Student: This site is a patchwork of opposite charges. Lysines and an arginine sit close to glutamates and aspartates, with a phenylalanine, an alanine and several small polar residues among them. How does an antibody answer all of that at once? The target is UPF0235 protein MAMMFC1_03718, from Bacillota, and the binder is an Fv with a heavy chain (HC) and a light chain (LC).
Target sequence: MNIQNLNIKEFADGIAFKVKVQPRASKNCVAGIVEDSLKISLTSPPVDGEANIACIAYIAELFNVSKSQVRITTGEKSRTKIIKIETIDKNQFTAILSRYLA
Starting Fv, HC then LC: VH: QVQLVQSGAEVKKPGSSVKVSCKASGGTSISNFVSWVRQAPGQGLEWMGRINTVSDSTNYAQKFQGRVTITADKSTSTAYMELSSLRSEDTAVYYCARRLDHSDSGDNYGGFTVWGQGTAVTVSS VL: DIQMTQSPSSLSASVGDRVTITCRASQSIDNYLSWYQQKPGKAPKLLIYAASSLQSGVPSRFSGSGSGTDFTLTITSLQPEDFATYYCQQSDSVSITFGQGTKVEIK

Predicted starting complex, target first:
């Protein structure tokens, strides 16, 4: 499965993984897995603050967590980011993500 | 705010089991993870395991594998820890511990912000 | 499991003293380190999270430092209410571990 390519780190309080953001898309969606990163498309322009807010909001929506539970820990000014989601485990993460990747 | 209320003290014989409850009340901003931590008299804190109350996935400290079972009842907001084949060295105070949902003003990185009052379990013949 | 080693196991100090407690992880835990205070008969209380961030309601005389494997809790002017046992805790892995504790006693 493509999910096994993701570089997932499981912490006591959640999980972290890589995201590659494609801005200025026609819709927000999961675009697949590229190397070790989850590729997502966002409708937002590539302006730093707007792209980050949109990224956090979309990840929170995907995993049904609050925006305060999603953080960009690395790559705030990059299209490649490390995202941490609190209060979910690896099994929950992979189960939810698999619904978007077929 | 959020409180964790545990079941009362217990006295048990060696070889029996104990099941301690931990009910969350007040507020809605609390992590899905419930951890159990024990402390024998005069000793340090010892993490036993945790449950994700949404997925029911569990992780146990190796020392307690095979003897501890952690469960949750979502309908009552209650988690349970059961320790079997009790010995005198299992005499301890048992705590449940959780993290509040993180606010934008700070990261707690898995620190336990909410603790139950503790349940004293005494194992004696 | 990640082993957490605290030093010292106990110390005696006077009110007003500067107290330093160290915690060493057996492998890097970045800044996934918390400090707790515990008084007899009470549950532990979170003091410091993320190695150096002060928990709300905790006096500013408490501070934490370090990253990776070596961490320090400092109390800059010890008060009567600070006589307690202190624990470090890593949360870098799913399997949480605590240090063995440091008891701070009145001299």
């Amino acid at each position: 499965m493509n999910i096994q390519n993701l570089n997932i780190k499981e912490f006591a309080d959640g999980i972290a993984f890589k995201v590659k953001v494609q801005p200025r898309a026609s819709k927000n969606c999961v675009a697949g897995i590229v190397e070790d990163s989850l590729k997502i498309s966002l409708t937002s322009p590539p302006v730093d603050g707007e792209a980050n807010i949109a990224c956090i909001a979309y990840i929170a929506e995907l995993f049904n967590v609050s925006k305060s539970q999603v953080r960009i820990t690395t790559g705030e000014k990059s299209r490649t980011k490390i995202i941490k989601i609190e209060t979910i485990d690896k099994n929950q993460f992979t189960a939810i993500l698999s619904r978007y990747l077929a | 705010q959020v409180q964790l209320v545990q079941s009362g003290a217990e006295v048990k014989k060696p070889g029996s089991s104990v099941k301690v409850s931990c009910k969350a009340s007040g507020g809605t901003s609390i992590s899905n993870f419930v951890s159990w931590v024990r402390q024998a008299p005069g000793q340090g804190l010892e993490w036993m395991g945790r449950i994700n109350t949404v997925s029911d996935s569990t992780n146990y400290a190796q020392k307690f594998q095979g003897r501890v079972t952690i469960t949750a009842d979502k309908s009552t907001s209650t988690a349970y820890m059961e320790l079997s084949s009790l010995r005198s060295e299992d005499t301890a105070v048992y705590y449940c511990a959780r993290r509040l949902d993180h606010s934008d003003s700070g990261d707690n990185y898995g620190g336990f912000t909410v603790w139950g009052q503790g349940t004293a379990v005494t194992v004696s013949s | 499991d990640i082993q957490m080693t605290q030093s010292p196991s106990s110390l005696s100090a006077s009110v007003g003293d500067r107290v330093t407690i160290t915690c060493r992880a057996s492998q890097s835990i970045d800044n996934y380190l918390s400090w707790y205070q515990q008084k007899p008969g009470k549950a532990p209380k979170l003091l410091i999270y993320a190695a150096s961030s002060l928990q709300s309601g905790v006096p500013s005389r408490f501070s934490g430092s370090g990253s990776g494997t070596d961490f320090t809790l400092t109390i800059t002017s010890l008060q009567p209410e600070d006589f307690a046992t202190y624990y470090c805790q890593q949360s870098d892995s799913v399997s949480i571990t605590f240090g063995q504790g440091t008891k701070v006693e009145i001299k």

Tutor: Number each chain sequentially from its first residue. The HC lies over the target's Asp13, Arg71 and Glu86 and the stretch from Thr87 to Gln92, while the LC covers Lys9 to Ala12 and Lys84. Everything said here about structure and binding comes from computational prediction, and none of it has been measured. The starting Fv is the first parent, and a variant replaces it only if it comes out ahead.

Student: Take HC Asp107Asn, in CDR-H3. The aspartate forms a salt bridge with target Arg71. What does the substitution do?

Tutor: It is predicted to be helpful, so Asn107 enters the parent. The asparagine still lies against Arg71 and now also hydrogen-bonds to target Glu86. A backbone hydrogen bond from HC Asn32 to Thr87 is lost. A likely reason is that a neutral side chain avoids placing a negative charge near Glu86.

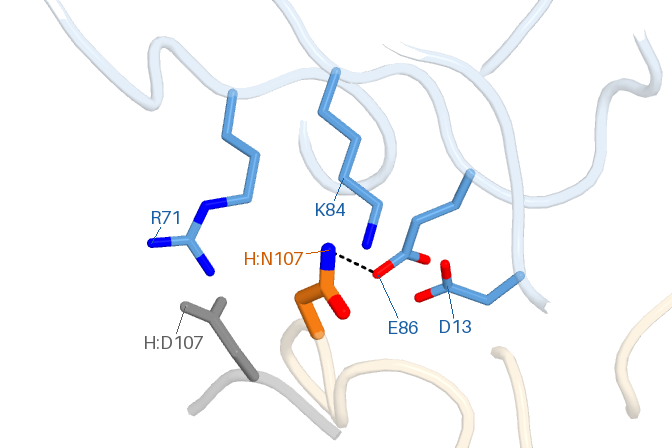
HC Asp107Asn beside target Asp13, Arg71, Lys84 and Glu86, with the old side chain in gray, the new one in orange and the target's residues in blue. Throughout, dashed lines are the polar contacts of just the one model drawn; only those that persist from model to model count as bonds in the text.

Student: Now LC Ser91Phe, in CDR-L3. The serine's backbone pairs with the backbone of target Ala12, and its side chain is small.

Tutor: This variant comes out far behind in the prediction, and the parent stays as it is. The model no longer places the binder reliably, so there are no new contacts to interpret. Phenylalanine is much larger than serine, and that bulk may not fit so close to Ala12.

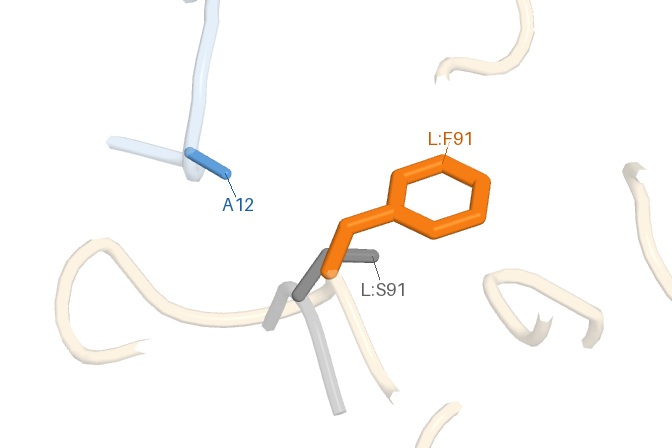
LC Ser91Phe beside target Ala12.

Student: Consider a double variant in CDR-H3, HC Leu100Lys/Asn107Tyr. Leu100 has no lasting contact with the target, while Asn107 lies against Arg71 and Glu86 and hydrogen-bonds to Glu86.

Tutor: The pair is predicted to be harmless, with no real change either way, so the parent keeps Leu100 and Asn107. Lys100 still finds no stable partner. Tyr107 reaches more of the target, touching Asp13, Arg71, Lys84 and Glu86 and hydrogen-bonding to Asp13 and Lys84. Meanwhile, HC Asn32 loses a hydrogen bond to the backbone of Thr87. The contacts don't show why the wider reach brings no gain, and the two substitutions can't be separated.

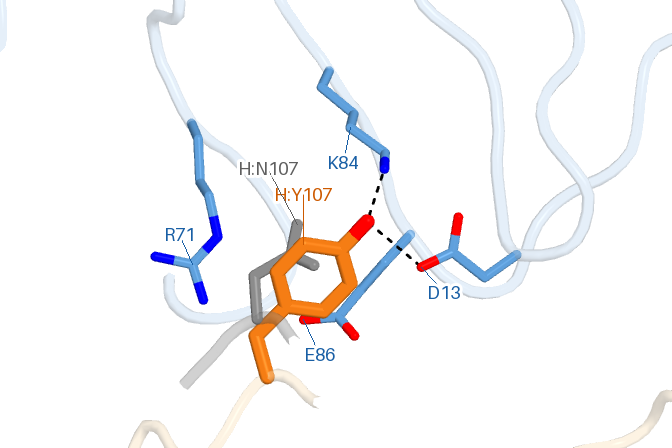
HC Asn107Tyr beside target Asp13, Arg71, Lys84 and Glu86.

Student: What about LC Tyr32Phe, in CDR-L1? The tyrosine rests on target Phe11 and Lys84 and hydrogen-bonds to Lys84.

Tutor: It is predicted to be very harmful, and Tyr32 remains. The binder's placement becomes unreliable, so no new contacts can be read. Phenylalanine keeps the aromatic ring and lacks only the hydroxyl, which suggests that the polar link to Lys84 matters.

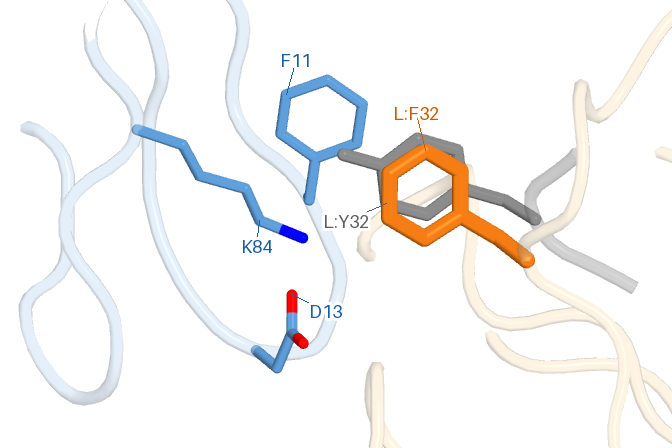
LC Tyr32Phe beside target Phe11, Asp13 and Lys84.

Student: Next is HC Asn52Leu/Gly106Arg. Asn52, in CDR-H2, hydrogen-bonds to target Asp89 and Gln92. Gly106, in CDR-H3, only grazes Glu86.

Tutor: Together they are expected to hurt badly, so neither is carried forward. Again the model finds no dependable placement. Leucine can't hydrogen-bond through its side chain, so losing the links to Asp89 and Gln92 is a plausible cause. Still, Arg106 arrived at the same time, and this variant alone can't assign the blame.

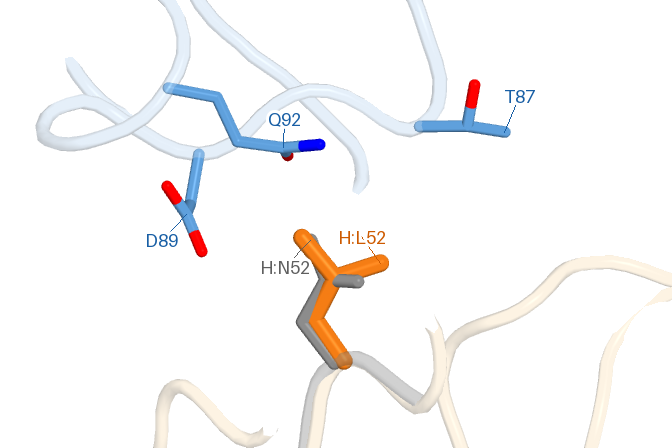
HC Asn52Leu, with the variant laid onto the parent's pose, beside target Thr87, Asp89 and Gln92.

Student: Then HC Ser57Asp, also in CDR-H2, where the serine hydrogen-bonds to target Asp89.

Tutor: That one comes out level with the parent in the prediction, and Ser57 is kept. Asp57 hydrogen-bonds to target Asn91 but sits close to Asp89, which is also negative. HC Asn32 picks up hydrogen bonds to Thr87 through both its backbone and its side chain. Repulsion between the two aspartates may cancel what the new bonds offer.

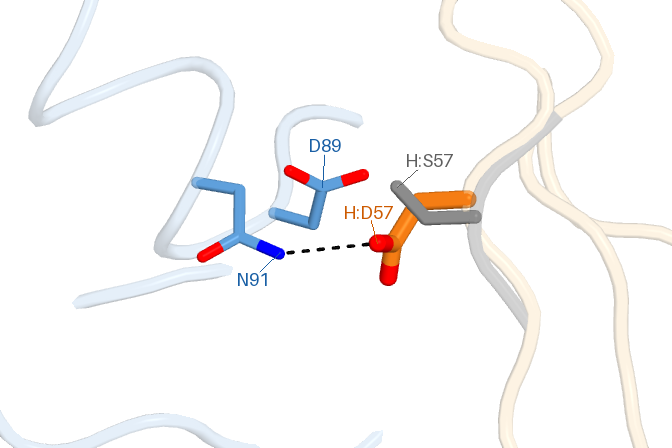
HC Ser57Asp beside target Asp89 and Asn91.

Student: Two positions earlier there is HC Ser55His. The serine hydrogen-bonds to Asp89 and lies against Gln92, both on the target.

Tutor: This substitution is predicted to be harmless, neither gaining nor losing appreciably, so the parent is unchanged. His55 gives up the bond to Asp89 and rests on Asn91 and Gln92 instead. HC Asn52 now lies against Asp89, while HC Asn32 loses a bond to the backbone of Thr87. The larger ring's added contact may make up for the lost polar one.

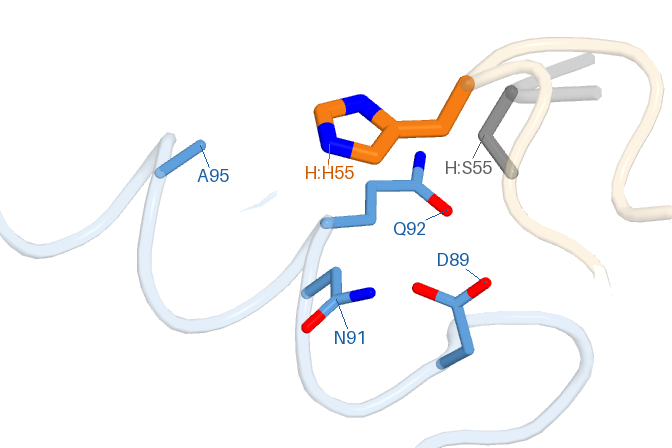
HC Ser55His beside target Asp89, Asn91, Gln92 and Ala95.

Student: On the light chain, how does Ser93Leu in CDR-L3 fare? In the parent, this serine makes only light contact with target Glu10, Phe11 and Ala12.

Tutor: It comes out far behind in the prediction, and Ser93 stays. Leu93 still touches Phe11 and Ala12 lightly, but not Glu10. So small a shift in contacts doesn't explain so large a predicted loss. The safe reading is only that leucine is poorly tolerated here.

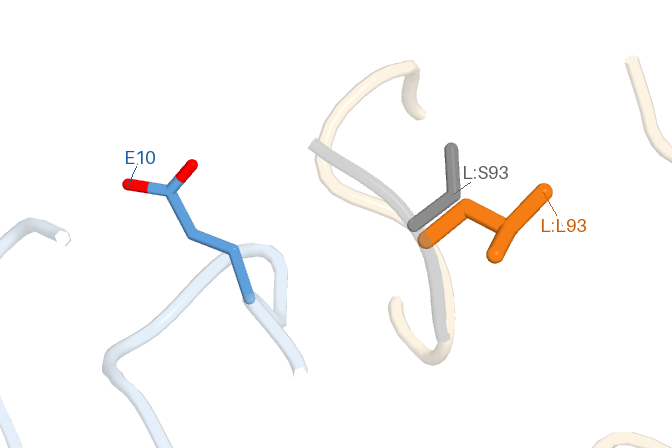
LC Ser93Leu beside target Glu10.

Student: HC Tyr109Gln is in CDR-H3, and the tyrosine lies against target Arg71.

Tutor: The prediction puts it on a par with the parent, which keeps Tyr109. Gln109 loses the contact with Arg71, but its backbone hydrogen-bonds to Asp13. Elsewhere, HC Asn32 gains a hydrogen bond to Thr87 and LC Tyr32 no longer rests on Lys84. These gains and losses may roughly balance.

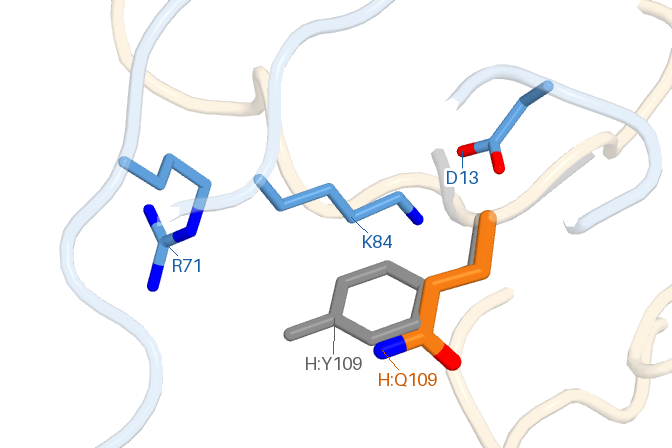
HC Tyr109Gln beside target Asp13, Arg71 and Lys84.

Student: HC Ser31Ala removes a hydroxyl in CDR-H1. The serine has just a slight contact with target Thr87.

Tutor: It is predicted to be harmless, and the parent stands. Ala31 has no lasting contact of its own, while the neighboring HC Asn32 settles against Thr87. Since the serine contributed so little contact, a small effect is unsurprising.

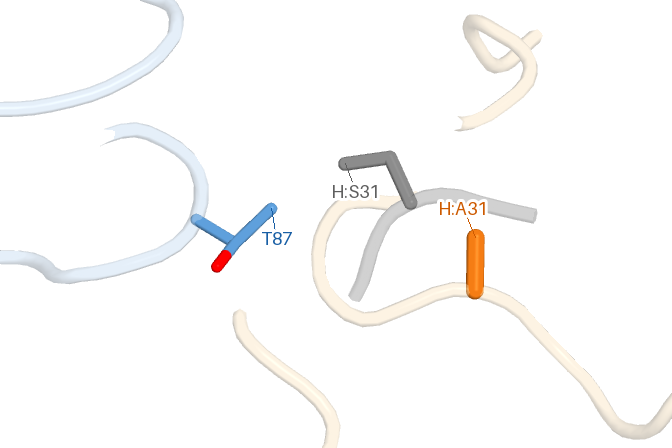
HC Ser31Ala beside target Thr87.

Student: Return to CDR-H2 for HC Asn52Thr on its own. As before, the asparagine hydrogen-bonds to target Asp89 and Gln92.

Tutor: This single substitution is expected to hurt severely, so Asn52 remains. The binder once more lacks a trustworthy placement. Threonine is polar but has no amide, and the amide may be what suits Asp89 and Gln92 together. The result also shows that changing position 52 alone can be enough for a large predicted loss.

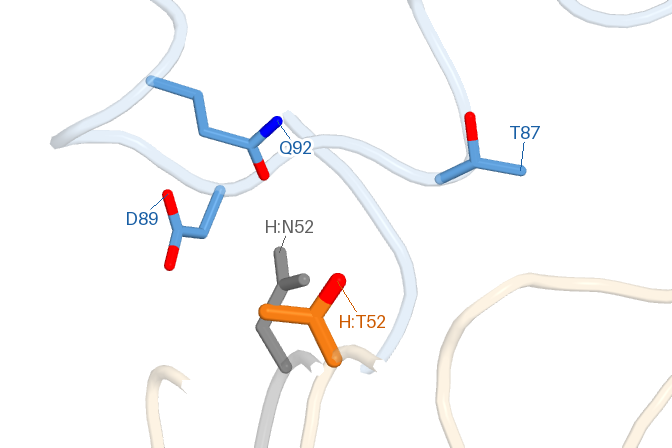
HC Asn52Thr beside target Thr87, Asp89 and Gln92.

Student: Another pair is HC Ser31Tyr/LC Val94Phe. Ser31 grazes target Thr87, and Val94, in CDR-L3, lies against target Glu10.

Tutor: The pair comes out behind in the prediction, plainly though not drastically, and neither substitution is kept. Tyr31 finds no stable partner, and Phe94 still rests on Glu10. The contacts don't reveal the cause, and nothing here tells us which substitution is responsible.

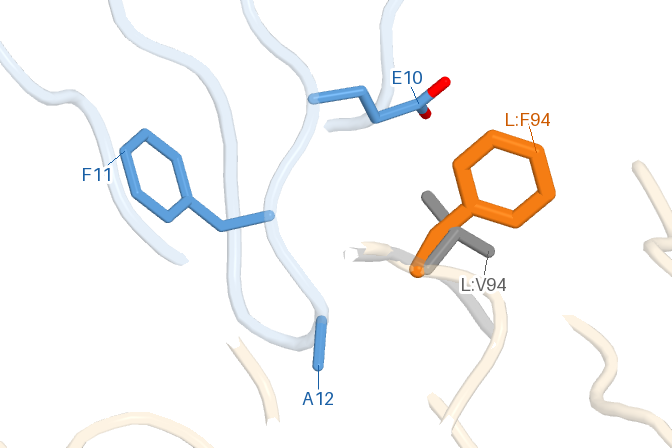
LC Val94Phe beside target Glu10, Phe11 and Ala12.

Student: What of LC Asp92Trp, in CDR-L3? The aspartate forms a salt bridge with target Lys9, and its backbone hydrogen-bonds to the same lysine.

Tutor: It is predicted to be helpful, and Trp92 joins Asn107 in the parent. The backbone bond to Lys9 survives. The salt bridge is replaced by broad contact with Lys9 and Phe11, although LC Tyr32 loses its contact with the side of Lys84. A large aromatic side chain probably suits Phe11 better than a charged one does.

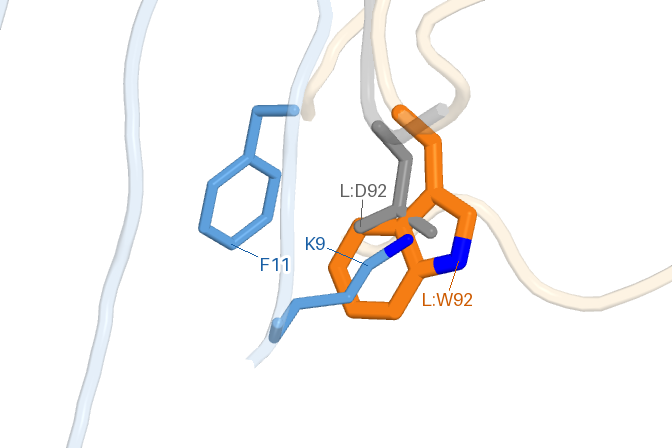
LC Asp92Trp beside target Lys9 and Phe11.

Student: Now HC Asn32Leu/Tyr109His, tried on that parent. Asn32, in CDR-H1, makes slight contact with target Thr87, and Tyr109 has a similarly slight one with Asp13.

Tutor: Together they come out ahead in the prediction, so both enter the parent. Leu32 lies firmly against Thr87, while His109 only grazes Asp13 and Lys84. HC Asn107 regains contact with Arg71, LC Tyr32 with Lys84, and the backbone of LC Ser93 pairs with that of Ala12. Leucine's nonpolar surface may suit Thr87, but the gain belongs to the pair.

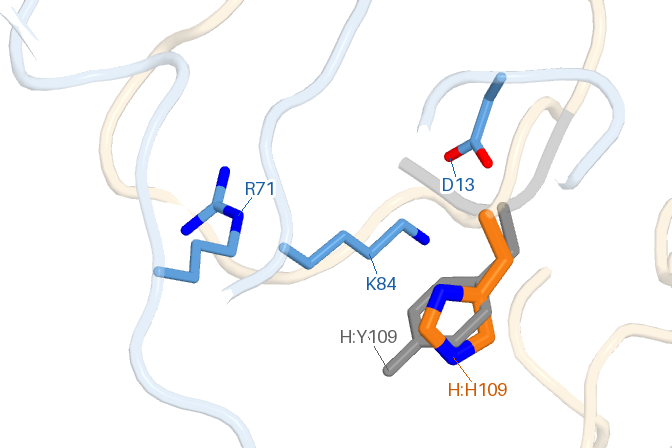
HC Tyr109His beside target Asp13, Arg71 and Lys84.

Student: With Leu32 in place, consider HC His109Asn. The histidine has only those faint contacts with target Asp13 and Lys84.

Tutor: It is predicted to make no real difference, and His109 stays. Asn109 hydrogen-bonds to Lys84, and its backbone does so to Asp13. Those extra bonds bring no predicted advantage, and the contacts don't say why.

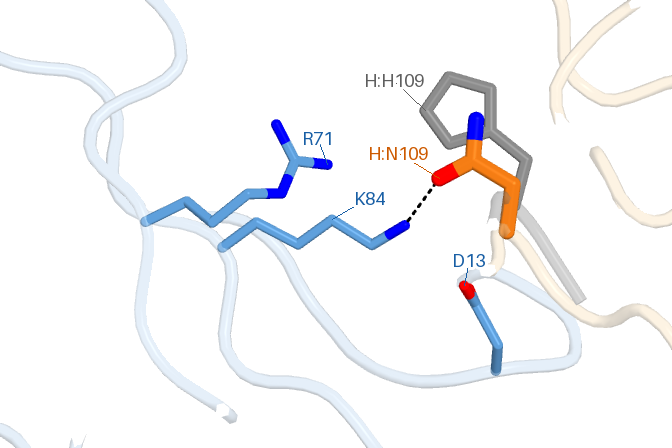
HC His109Asn beside target Asp13, Arg71 and Lys84.

Student: LC Tyr32His revisits CDR-L1. The tyrosine still rests on target Phe11 and Lys84, with a hydrogen bond to Lys84.

Tutor: The variant is predicted to be very harmful, so the parent keeps Tyr32. His32 stays against Phe11 but loses Lys84 altogether. New hydrogen bonds, from HC Arg99 to Thr87 and from the backbone of HC Ser103 to Ser68, don't rescue it. As with phenylalanine, the missing link to Lys84 is the likely problem.

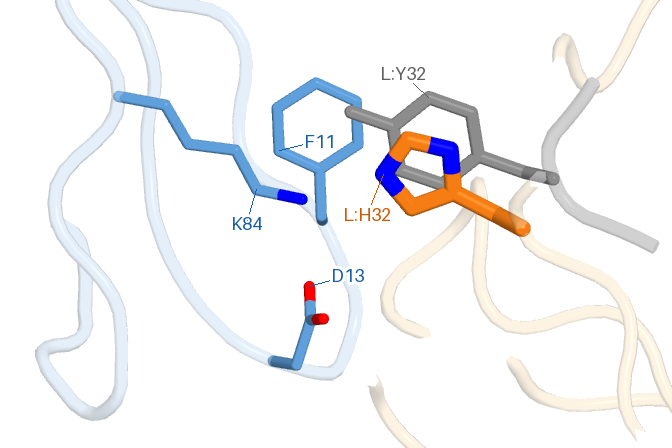
LC Tyr32His beside target Phe11, Asp13 and Lys84.

Student: Then HC Arg50Lys/His102Arg. Arg50, in CDR-H2, forms a salt bridge with target Glu10 and hydrogen-bonds to the backbone of Ala12. His102, in CDR-H3, lies among Gln69, Glu86 and Thr87, bonding to the last two, while its backbone bonds to Ser68.

Tutor: This pair is expected to hurt, by a plain margin, and both original residues remain. Lys50 keeps the bond to Ala12 but loses the salt bridge. Arg102 is left with contact to Ser68 alone, although HC Arg99 gains a salt bridge with Asp13. The lost polar contacts probably matter, but the two contributions can't be divided.

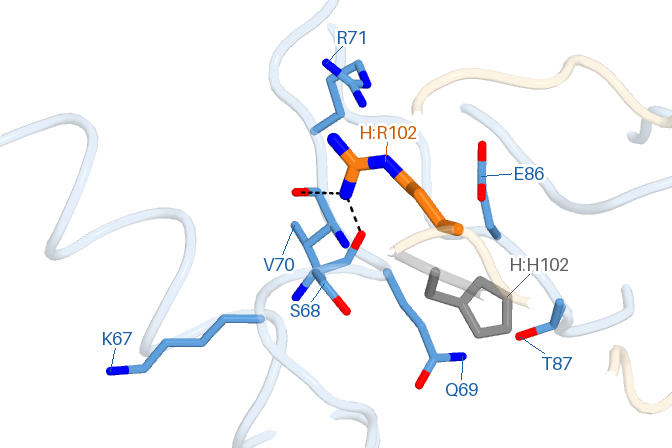
HC His102Arg beside target Lys67, Ser68, Gln69, Val70, Arg71, Glu86 and Thr87.

Student: And HC Arg99Ile, in CDR-H3, where the arginine forms a salt bridge with target Glu86?

Tutor: It comes out even with the parent in the prediction, and Arg99 is retained. Ile99 lies against Ala12 and Asp13 instead, while the backbone pairing between LC Ser93 and Ala12 disappears. New nonpolar contact may offset the lost charge pair.

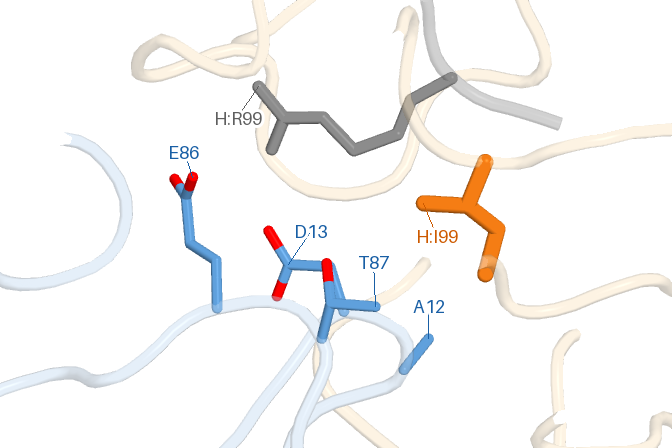
HC Arg99Ile beside target Ala12, Asp13, Glu86 and Thr87.

Student: So which design finishes as the overall best?

Tutor: It is the parent carrying HC Asn32Leu, HC Asp107Asn, HC Tyr109His and LC Asp92Trp. It is predicted to be far better than the starting Fv.
Final Fv, HC then LC: VH: QVQLVQSGAEVKKPGSSVKVSCKASGGTSISLFVSWVRQAPGQGLEWMGRINTVSDSTNYAQKFQGRVTITADKSTSTAYMELSSLRSEDTAVYYCARRLDHSDSGNNHGGFTVWGQGTAVTVSS VL: DIQMTQSPSSLSASVGDRVTITCRASQSIDNYLSWYQQKPGKAPKLLIYAASSLQSGVPSRFSGSGSGTDFTLTITSLQPEDFATYYCQQSWSVSITFGQGTKVEIK

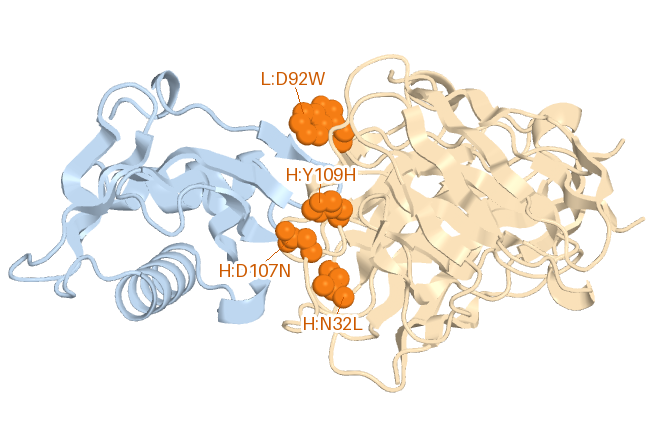
The whole final complex, with the target in pale blue, the binder in pale orange, and the side chains that differ from the start shown as orange spheres.

Student: What does this target want from a binder, then?

Tutor: The predictions favor a few exacting polar contacts surrounded by more forgiving positions. LC Tyr32 is the clearest case: it needs both a ring for Phe11 and a polar link to Lys84, and neither phenylalanine nor histidine replaces it. HC Asn52 should keep its amide facing Asp89 and Gln92, since threonine alone is predicted to fail.

At LC 92, a broad aromatic is favored over an acid, resting on Lys9 and Phe11. At HC 107, a neutral residue is favored near Arg71 and Glu86. Asparagine beats aspartate, and tyrosine does about as well when paired with Lys100. Leucine at HC 32 looks promising against Thr87, but its evidence is shared with His109.

LC Ser91 and Ser93 are best left small, as the bulkier replacements tried there are predicted to be very harmful. HC Arg50 and His102 are worth keeping together, because changing both is expected to hurt, though either could be the cause. Likewise, avoid combining Tyr31 on the HC with Phe94 on the LC.

HC positions 55, 57, 99 and 109 tolerate the substitutions tried, as does HC Ser31 when it becomes alanine. They offer room to vary, but a new contact there is no promise of better predicted binding.